User: The target is 4a-hydroxytetrahydrobiopterin dehydratase from Vigna, possibly just one domain of it.

Target sequence: MAASHRSLTRLTDKKCVPCNLKELRPMSEDSAQTLMPQVPEWSLVNDGGVMKLRRSWTVRTFSKGLDFFRIVSVLAESEGHHPDLHLVGWNNVTIEIWTHAVGGLTENDFILAAKIDKLDVLDLLRRKPSD

Starting minibinder: MEKDYLLKIILEDSNGNSYEVKVPKDSKDGTAEIYLPKDFPGIVKLDFEFKGKKNPSIHIIKI

Modelled complex:
């Protein structure tokens, strides 16, 4: 029945769907964990009872952080699913993704996270000192 | 003409409405928080006018 789930789909091949009856309840933590291997740079966090996906980047300048926000917003609009965007300390970008209609995570959150990971934003990022 | 601002944020939604948020140059918090309502139709354009002297924190949050 679910024998081929690990080979079934790539998140980046999917499109976010509008919140409707099928997404009226959040994913369990166990279900969310099955998708985490496709978004390994993201963390699964519980924020006040709301499960979210979170990832941070260090950008080269404040203006590059603003550019990052614009690029993510265009993607989010094309998917019809929008994340929370944070730029703090001039160079720390944090994105949190969750589904407000259910107060937690849905597959859309993972689809968006995977697509954000595919964005060509390396030019915006600060190189790590160890590199 | 206009009051000095550190950052101006310009949003356009998918219905064609335009919104403008300004962080004053003398803001003590140095933070811009934009809360998008649950039924916000979506951001199709997001632009910034940053005047460079102080780097505010920015939060765009869908509620």
């Amino acid at each position: 029945m679910a024998a081929s789930h690990r080979s079934l789909t790539r998140l980046t091949d999917k499109k976010c769907v509008p919140c409707n009856l099928k997404e009226l309840r959040p994913m369990s933590e166990d279900s969310a964990q099955t998708l985490m291997p496709q978004v390994p740079e993201w963390s699964l966090v519980n924020d006040g009872g709301v499960m979210k996906l979170r990832r941070s980047w260090t950008v080269r300048t404040f203006s590059k952080g603003l550019d990052f926000f614009r690029i993510v917003s265009v993607l989010a609009e094309s998917e019809g699913h929008h994340p929370d965007l944070h730029l703090v300390g001039w160079n720390n970008v944090t994105i949190e993704i969750w589904t407000h209609a259910v107060g937690g995570l849905t597959e859309n959150d993972f689809i968006l996270a995977a697509k954000i990971d595919k964005l060509d934003v390396l030019d915006l990022l600060r190189r790590k000192p160890s590199d | 003409m206009e009051k000095d601002y550190l950052l101006k944020i310009i949003l356009e939604d998918s219905n064609g409405n335009s919104y403008e948020v300004k962080v004053p140059k003398d803001s003590k918090d140095g933070t811009a928080e934009i809360y998008l309502p649950k039924d916000f139709p979506g951001i199709v354009k997001l632009d910034f006018e940053f005047k460079g002297k102080k780097n505010p924190s920015i939060h765009i949050i869908k509620i």

Reply: All structures and outcomes here are computed predictions, with no laboratory measurement behind them.

User: The first step is G42L, in a binder loop. Gly42 only grazes the target's Glu77 and His82. What happens?

Reply: The mutation is predicted to be neutral. Leu42 rests against the target's Gly80 and His82, but this added contact apparently contributes little. The starting design remains the current lead.

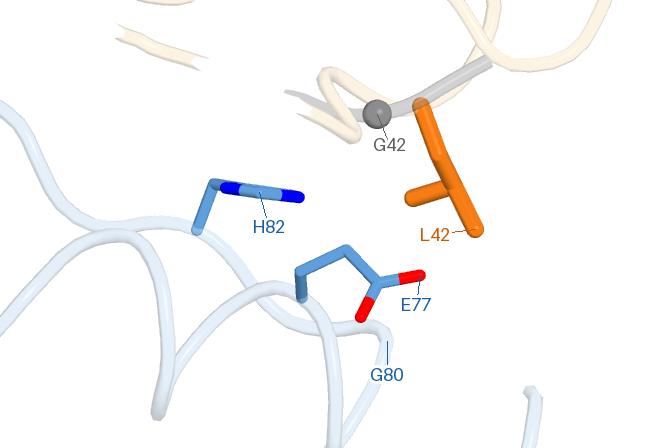
G42L beside target Glu77, Gly80 and His82, with the old side chain gray, the new one orange and target residues blue. Dashes in these pictures mark polar contacts in a single prediction; a bond that most other predictions lack is treated as absent in the text.

User: Leu46, on the binder's fourth strand, lies against Phe69 in a target helix. What does L46Y do?

Reply: The modelled interaction is about as strong as before, so Leu46 stays. Tyrosine keeps the contact with the target's Phe69 and also reaches Arg70. There seems to be room for a ring here, though little reward for one.

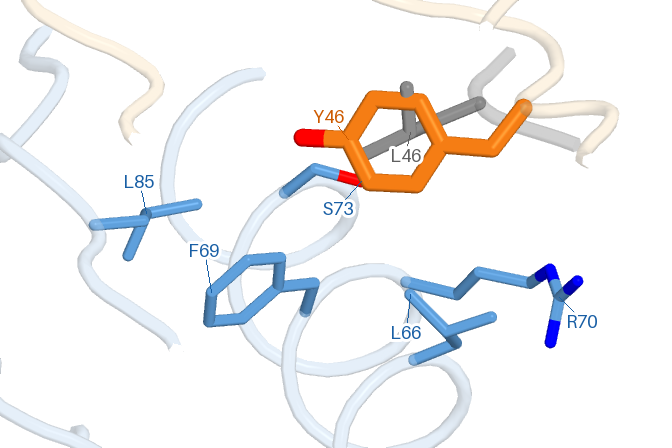
L46Y with target Leu66, Phe69, Arg70, Ser73 and Leu85.

User: I63D puts a negative charge on the binder's terminal residue, where isoleucine just brushes the target's His100.

Reply: Predicted binding hardly changes, and the mutation is not kept. Aspartate is just as loosely associated with His100, so in this design the end of the chain probably tolerates a charge because it is little involved.

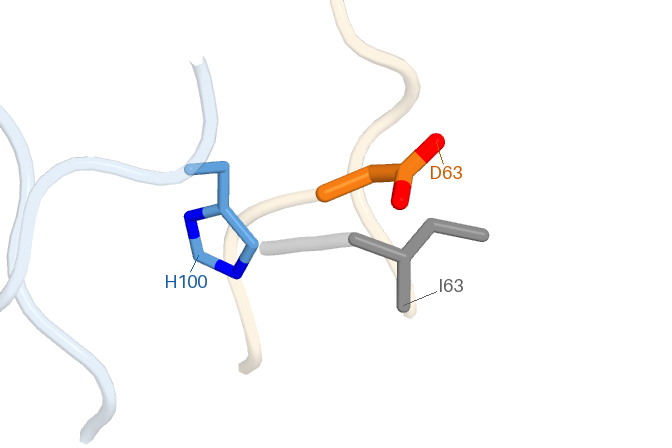
I63D near target His100.

User: What about V44T? Val44, on the binder's fourth strand, sits against the target's Glu77.

Reply: This is predicted to be neutral, leaving the current lead as it is. Threonine has valine's branched shape with a hydroxyl in place of one methyl, and it makes only faint contact with Glu77. The original packing there is probably minor.

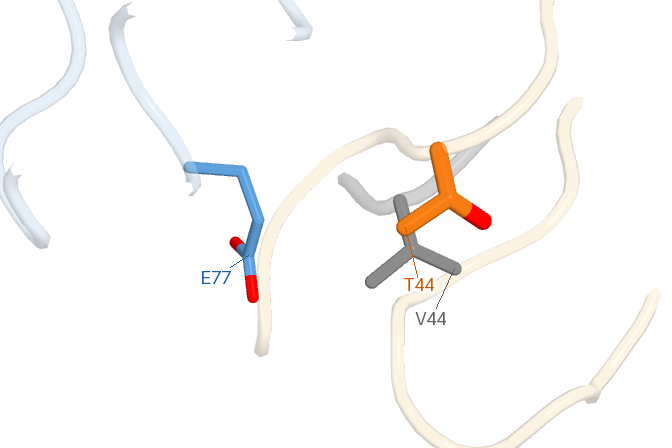
V44T next to target Glu77.

User: Ile60, on the binder's fifth strand, touches the target's Phe69 and Leu85 and forms a backbone hydrogen bond with Leu85. How does I60P fare?

Reply: It is predicted to bind far worse and is discarded. The model finds no reliable placement for the binder. Proline lacks an amide hydrogen and fits poorly in a strand, so it likely disrupts the pairing between the binder's strand and the target's.

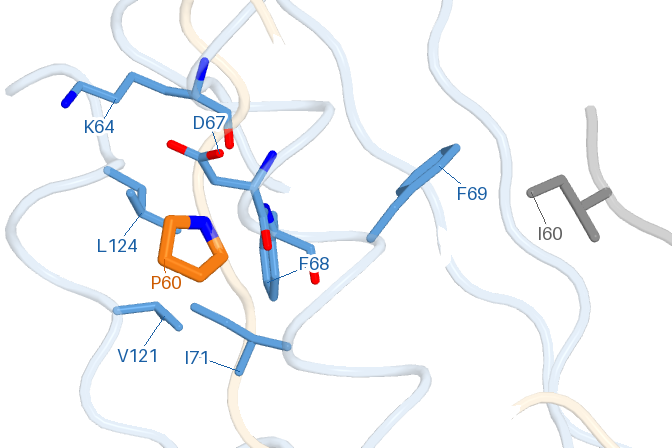
I60P overlaid on the earlier pose, with target Lys64, Asp67, Phe68, Phe69, Ile71, Val121 and Leu124.

User: Back at the binder's Leu46, which contacts the target's Phe69, what does L46I give?

Reply: No real change in predicted binding, so leucine remains. Isoleucine gives up Phe69 and only skims the target's Arg70 and Ser73. With tyrosine also tolerated, the exact shape of this hydrophobic side chain seems to matter little.

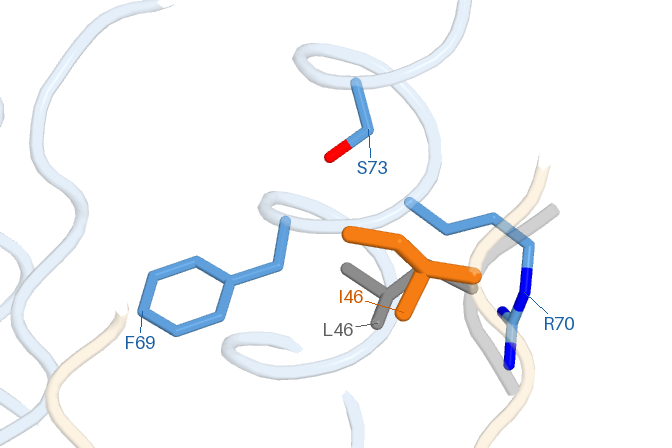
L46I with target Phe69, Arg70 and Ser73.

User: F48Y adds a hydroxyl to a ring on the binder's fourth strand. Phe48 nestles against Leu66 and Phe69 of the target helix.

Reply: The variant is predicted to bind better and becomes the current lead. Tyr48 packs against the target's Ser63 and Leu66, and hydrogen-bonds to Asp67 and the backbone of Ser63. The binder's Leu7 also comes into contact with the target's Phe62. Tyrosine plausibly suits a spot where a hydrophobic patch meets polar groups, since it can serve both.

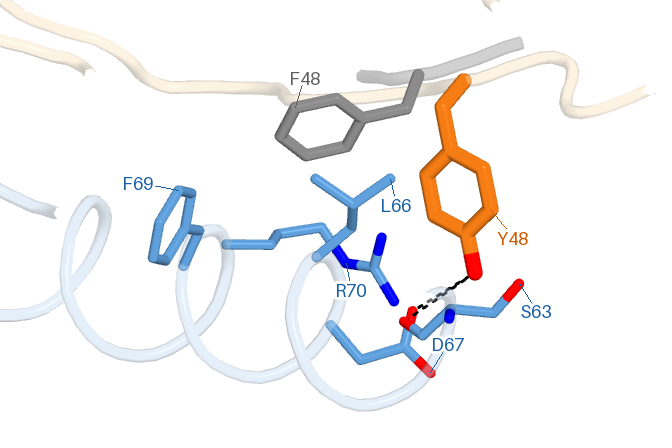
F48Y among target Ser63, Leu66, Asp67, Phe69 and Arg70.

User: On that background, what about I63V? The binder's Ile63 still has only a glancing contact with the target's His100.

Reply: The predicted effect is neutral, and the current lead keeps Ile63. Val63 makes a hydrogen bond to His100 through its backbone, but a bond at a presumably mobile chain end may be worth little.

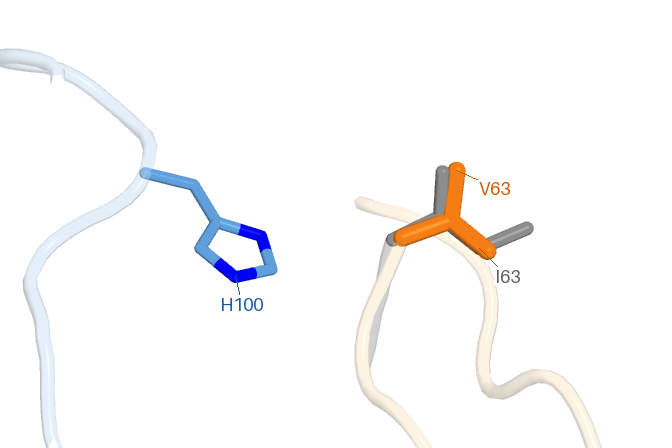
I63V near target His100.

User: Y48Q replaces the binder's tyrosine, which touches the target's Ser63 and Leu66 and hydrogen-bonds to Ser63 and Asp67.

Reply: The modelled interaction gets much weaker, so Tyr48 stays. Glutamine lies against the target's Phe62 and Leu66 but makes neither hydrogen bond, and the binder's Leu46 loses its contacts with the target's Arg70. A flexible amide is probably a poor substitute for a rigid ring on this hydrophobic surface.

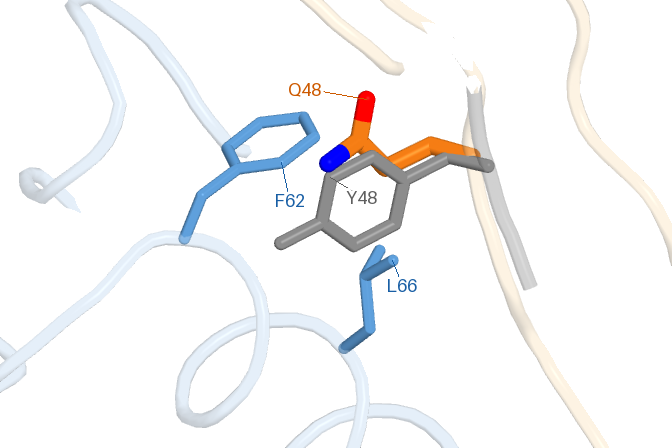
Y48Q with target Phe62 and Leu66, the old binder overlaid on the new pose.

User: Pro56, in the loop leading into the binder's fifth strand, rests on the target's Phe62. What happens with P56W?

Reply: The mutation is predicted to be strongly deleterious and is dropped. No dependable bound arrangement emerges, so the cause is uncertain. Tryptophan may be too bulky beside Phe62, or the loop may need proline's constraint.

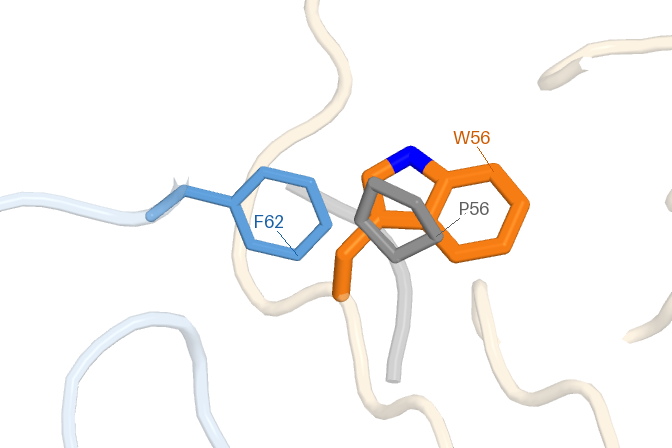
P56W beside target Phe62.

User: Y48M offers a hydrophobic chain in place of the binder ring that engages the target's Ser63, Leu66 and Asp67. What is the result?

Reply: Predicted binding falls sharply, and tyrosine is retained. Like glutamine, methionine contacts the target's Phe62 and Leu66 without the hydrogen bonds. Hydrophobicity alone seems insufficient. Taken together, the variants suggest that the ring supplies the fit and the hydroxyl adds to it.

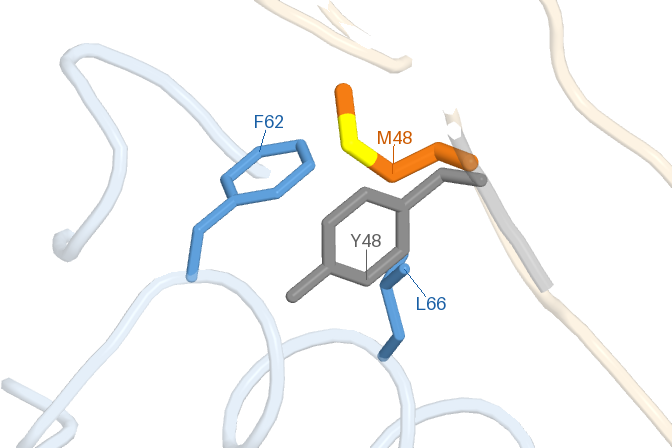
Y48M with target Phe62 and Leu66, the old binder overlaid on the new pose.

User: I60V trims one carbon from the binder residue that touches the target's Phe69 and Leu85 and pairs with the Leu85 backbone.

Reply: It is predicted to bind much worse, so Ile60 stays. Valine keeps the backbone bond and the Phe69 contact, but no longer packs against Leu85. The binder shifts, and its Tyr48 loses the hydrogen bond to the target's Ser63. Isoleucine's extra carbon may help seat the whole binder.

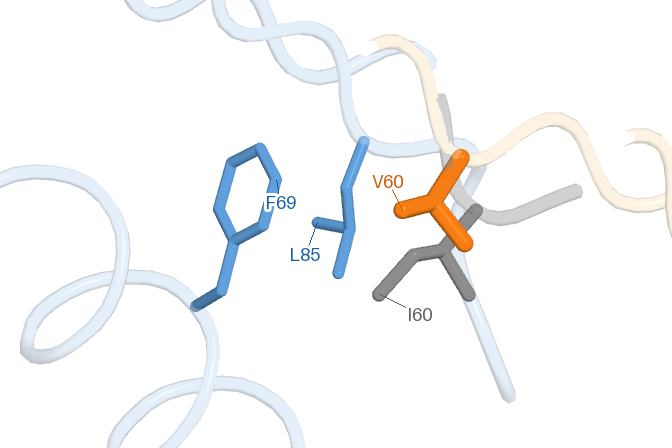
I60V with target Phe69 and Leu85.

User: Leu7, on the binder's first strand, touches the target's Phe62 in the current lead. What does L7E do?

Reply: The modelled interaction becomes far weaker, and the mutation is rejected. Glu7 has no lasting contact with the target. New hydrogen bonds elsewhere, including one from the binder's Ser14 to the target's Glu77, do not compensate. A charge is probably unwelcome in this hydrophobic setting.

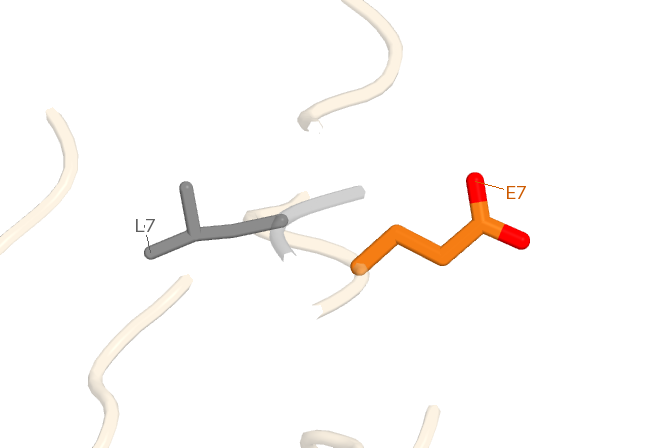
L7E with the old binder overlaid on the new pose and no target residue close enough to draw.

User: And L7S, which puts a small, uncharged residue in place of that same binder leucine by the target's Phe62?

Reply: This too is predicted to be strongly deleterious, so Leu7 remains. Serine makes no stable target contact, and the binder's Tyr48 loses its bond to the target's Ser63. Charge therefore cannot be the whole explanation. Leucine's hydrophobic bulk likely matters, either against Phe62 or within the binder's own fold.

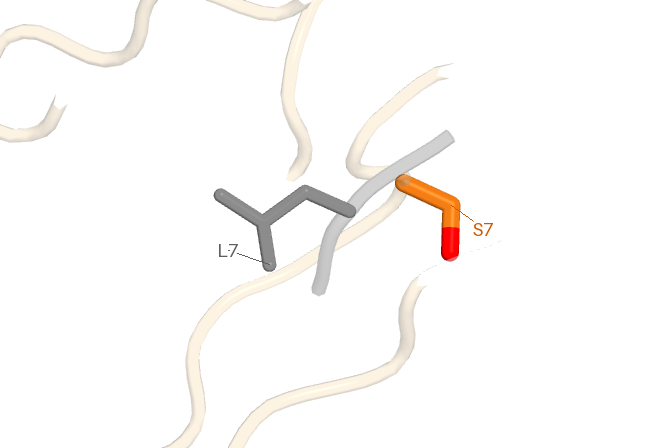
L7S with the old binder overlaid on the new pose and no target residue within drawing range.

User: I60Y puts a ring where the binder's isoleucine meets the target's Phe69 and Leu85. How does that go?

Reply: Binding is predicted to be far worse, and the current lead is unchanged. The model cannot settle on a convincing complex. Tyrosine may simply be too large. Alongside proline and valine, this suggests a site that needs both a regular strand backbone and a closely fitting side chain.

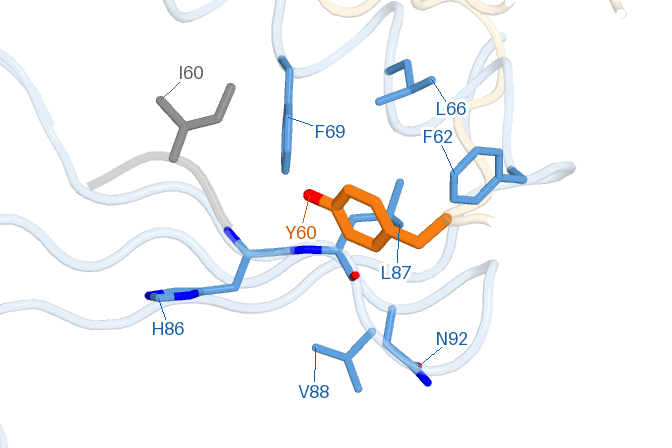
I60Y overlaid on the earlier pose, with target Phe62, Leu66, Phe69, His86, Leu87, Val88 and Asn92.

User: Asn55, in the binder loop just before Pro56, touches the target's Phe62 and Trp90. What about N55P?

Reply: The modelled interaction gets stronger, and this variant, carrying F48Y and N55P, becomes the current lead. Pro55 lies against Gly89 and Trp90 in a target loop. Proline often packs well on aromatic rings, and it may also stiffen the binder's loop. Elsewhere, the binder's Tyr48 gains contact with the target's Phe62 while Leu7 loses it, hinting that Leu7 matters for more than that contact.

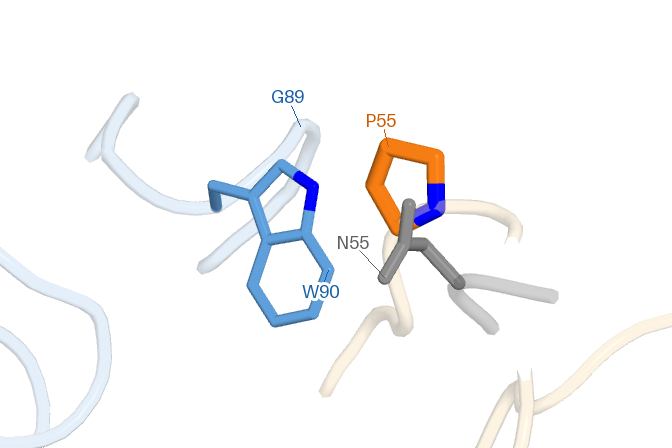
N55P with target Gly89 and Trp90, the old binder overlaid on the new pose.

User: S57D brings a charge onto the binder's fifth strand, where serine sits against the target's Val88.

Reply: The variant is predicted to bind much worse, so Ser57 is kept. Aspartate still touches Val88 and adds a hydrogen bond to the backbone of the target's Gly89, but the binder's Leu46 comes away from the target's Leu66 and Phe69. A carboxylate beside a hydrophobic residue, together with aspartate's poor fit in strands, may cost more than the bond returns.

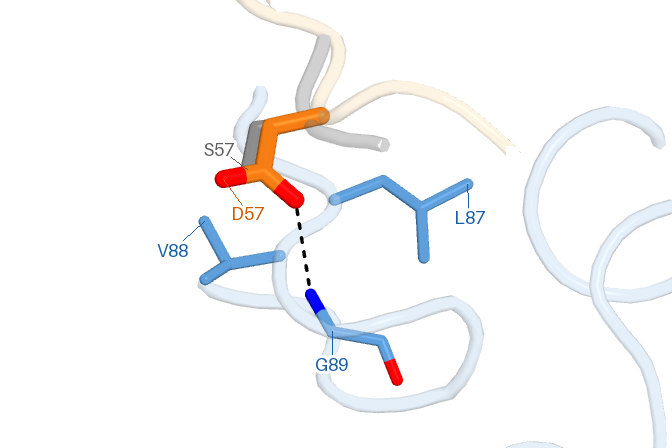
S57D with target Leu87, Val88 and Gly89.

User: In the current lead, the binder's Ile63 now packs against the target's His100. What does I63Q do?

Reply: It is predicted to be strongly deleterious, and isoleucine stays. Gln63 holds no persistent target contact, and the binder's Phe50 loses touch with the target's Trp90. Aspartate and valine were neutral in earlier designs, so the position may matter more now that it packs on His100. The contacts do not fully explain so large a drop.

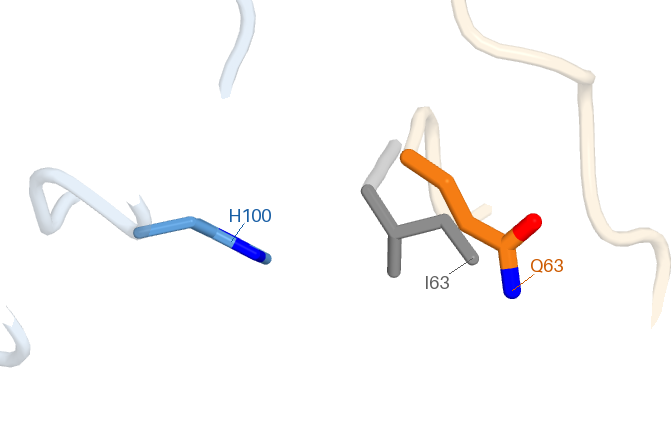
I63Q near target His100.

User: Ile61, on the binder's fifth strand, contacts Asp84 on the target's strand. What happens with I61Y?

Reply: The mutation is predicted to be beneficial and joins the current lead. Tyr61 keeps the Asp84 contact and also packs against the target's His86. Its broad ring probably covers these neighbouring polar side chains better than isoleucine does.

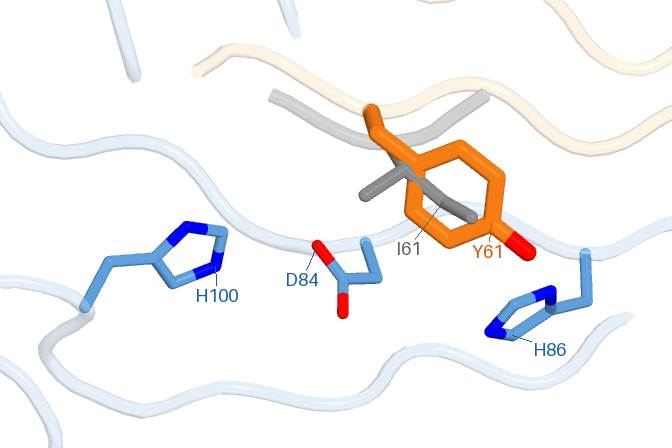
I61Y with target Asp84, His86 and His100.

User: Which design comes out best overall, and what does this target want from a binder?

Reply: The best design combines F48Y, N55P and I61Y. It is predicted to bind far better than the starting design, with a confidently modelled interface.

Final sequence: MEKDYLLKIILEDSNGNSYEVKVPKDSKDGTAEIYLPKDFPGIVKLDYEFKGKKPPSIHIYKI

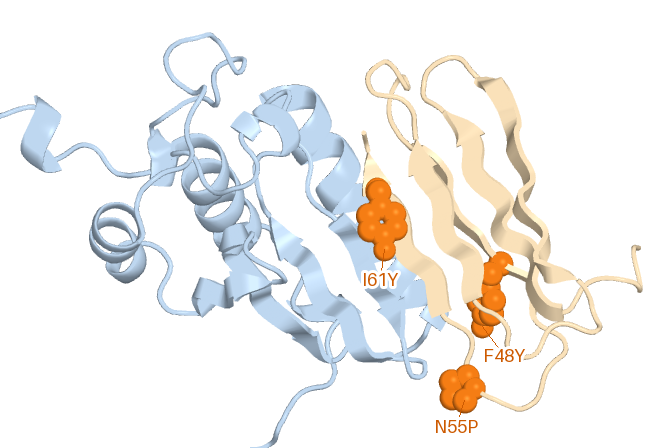
The whole final complex, with the target pale blue, the binder pale orange and the side chains changed by F48Y, N55P and I61Y as orange spheres.

The predictions favor a binder that pairs a strand with the target's, through backbone bonds from Ile58 to the target's Leu87 and from Ile60 to its Leu85. Ile58 also packs against the target's Phe62 and Leu66, and position 60 prefers isoleucine to smaller or bulkier replacements. Along the same strand, the binder's His59 and Tyr61 meet the target's His86, and its Lys62 forms a salt bridge with the target's Glu77.

Tyrosine is favored at binder position 48, against the target's Phe62 and Leu66. Its earlier hydrogen bonds are absent from the final model, so ring packing looks like the more durable feature. Prolines at binder positions 55 and 56 suit the surface around the target's Trp90. Leucine is worth keeping at binder position 7 and isoleucine at 63, while 42, 44 and 46 tolerate the changes tried.

On the binder, the predictions argue against flexible side chains at 48, polar ones at 7, tryptophan at 56, aspartate at 57, glutamine at 63, and proline at 60 in the pairing strand.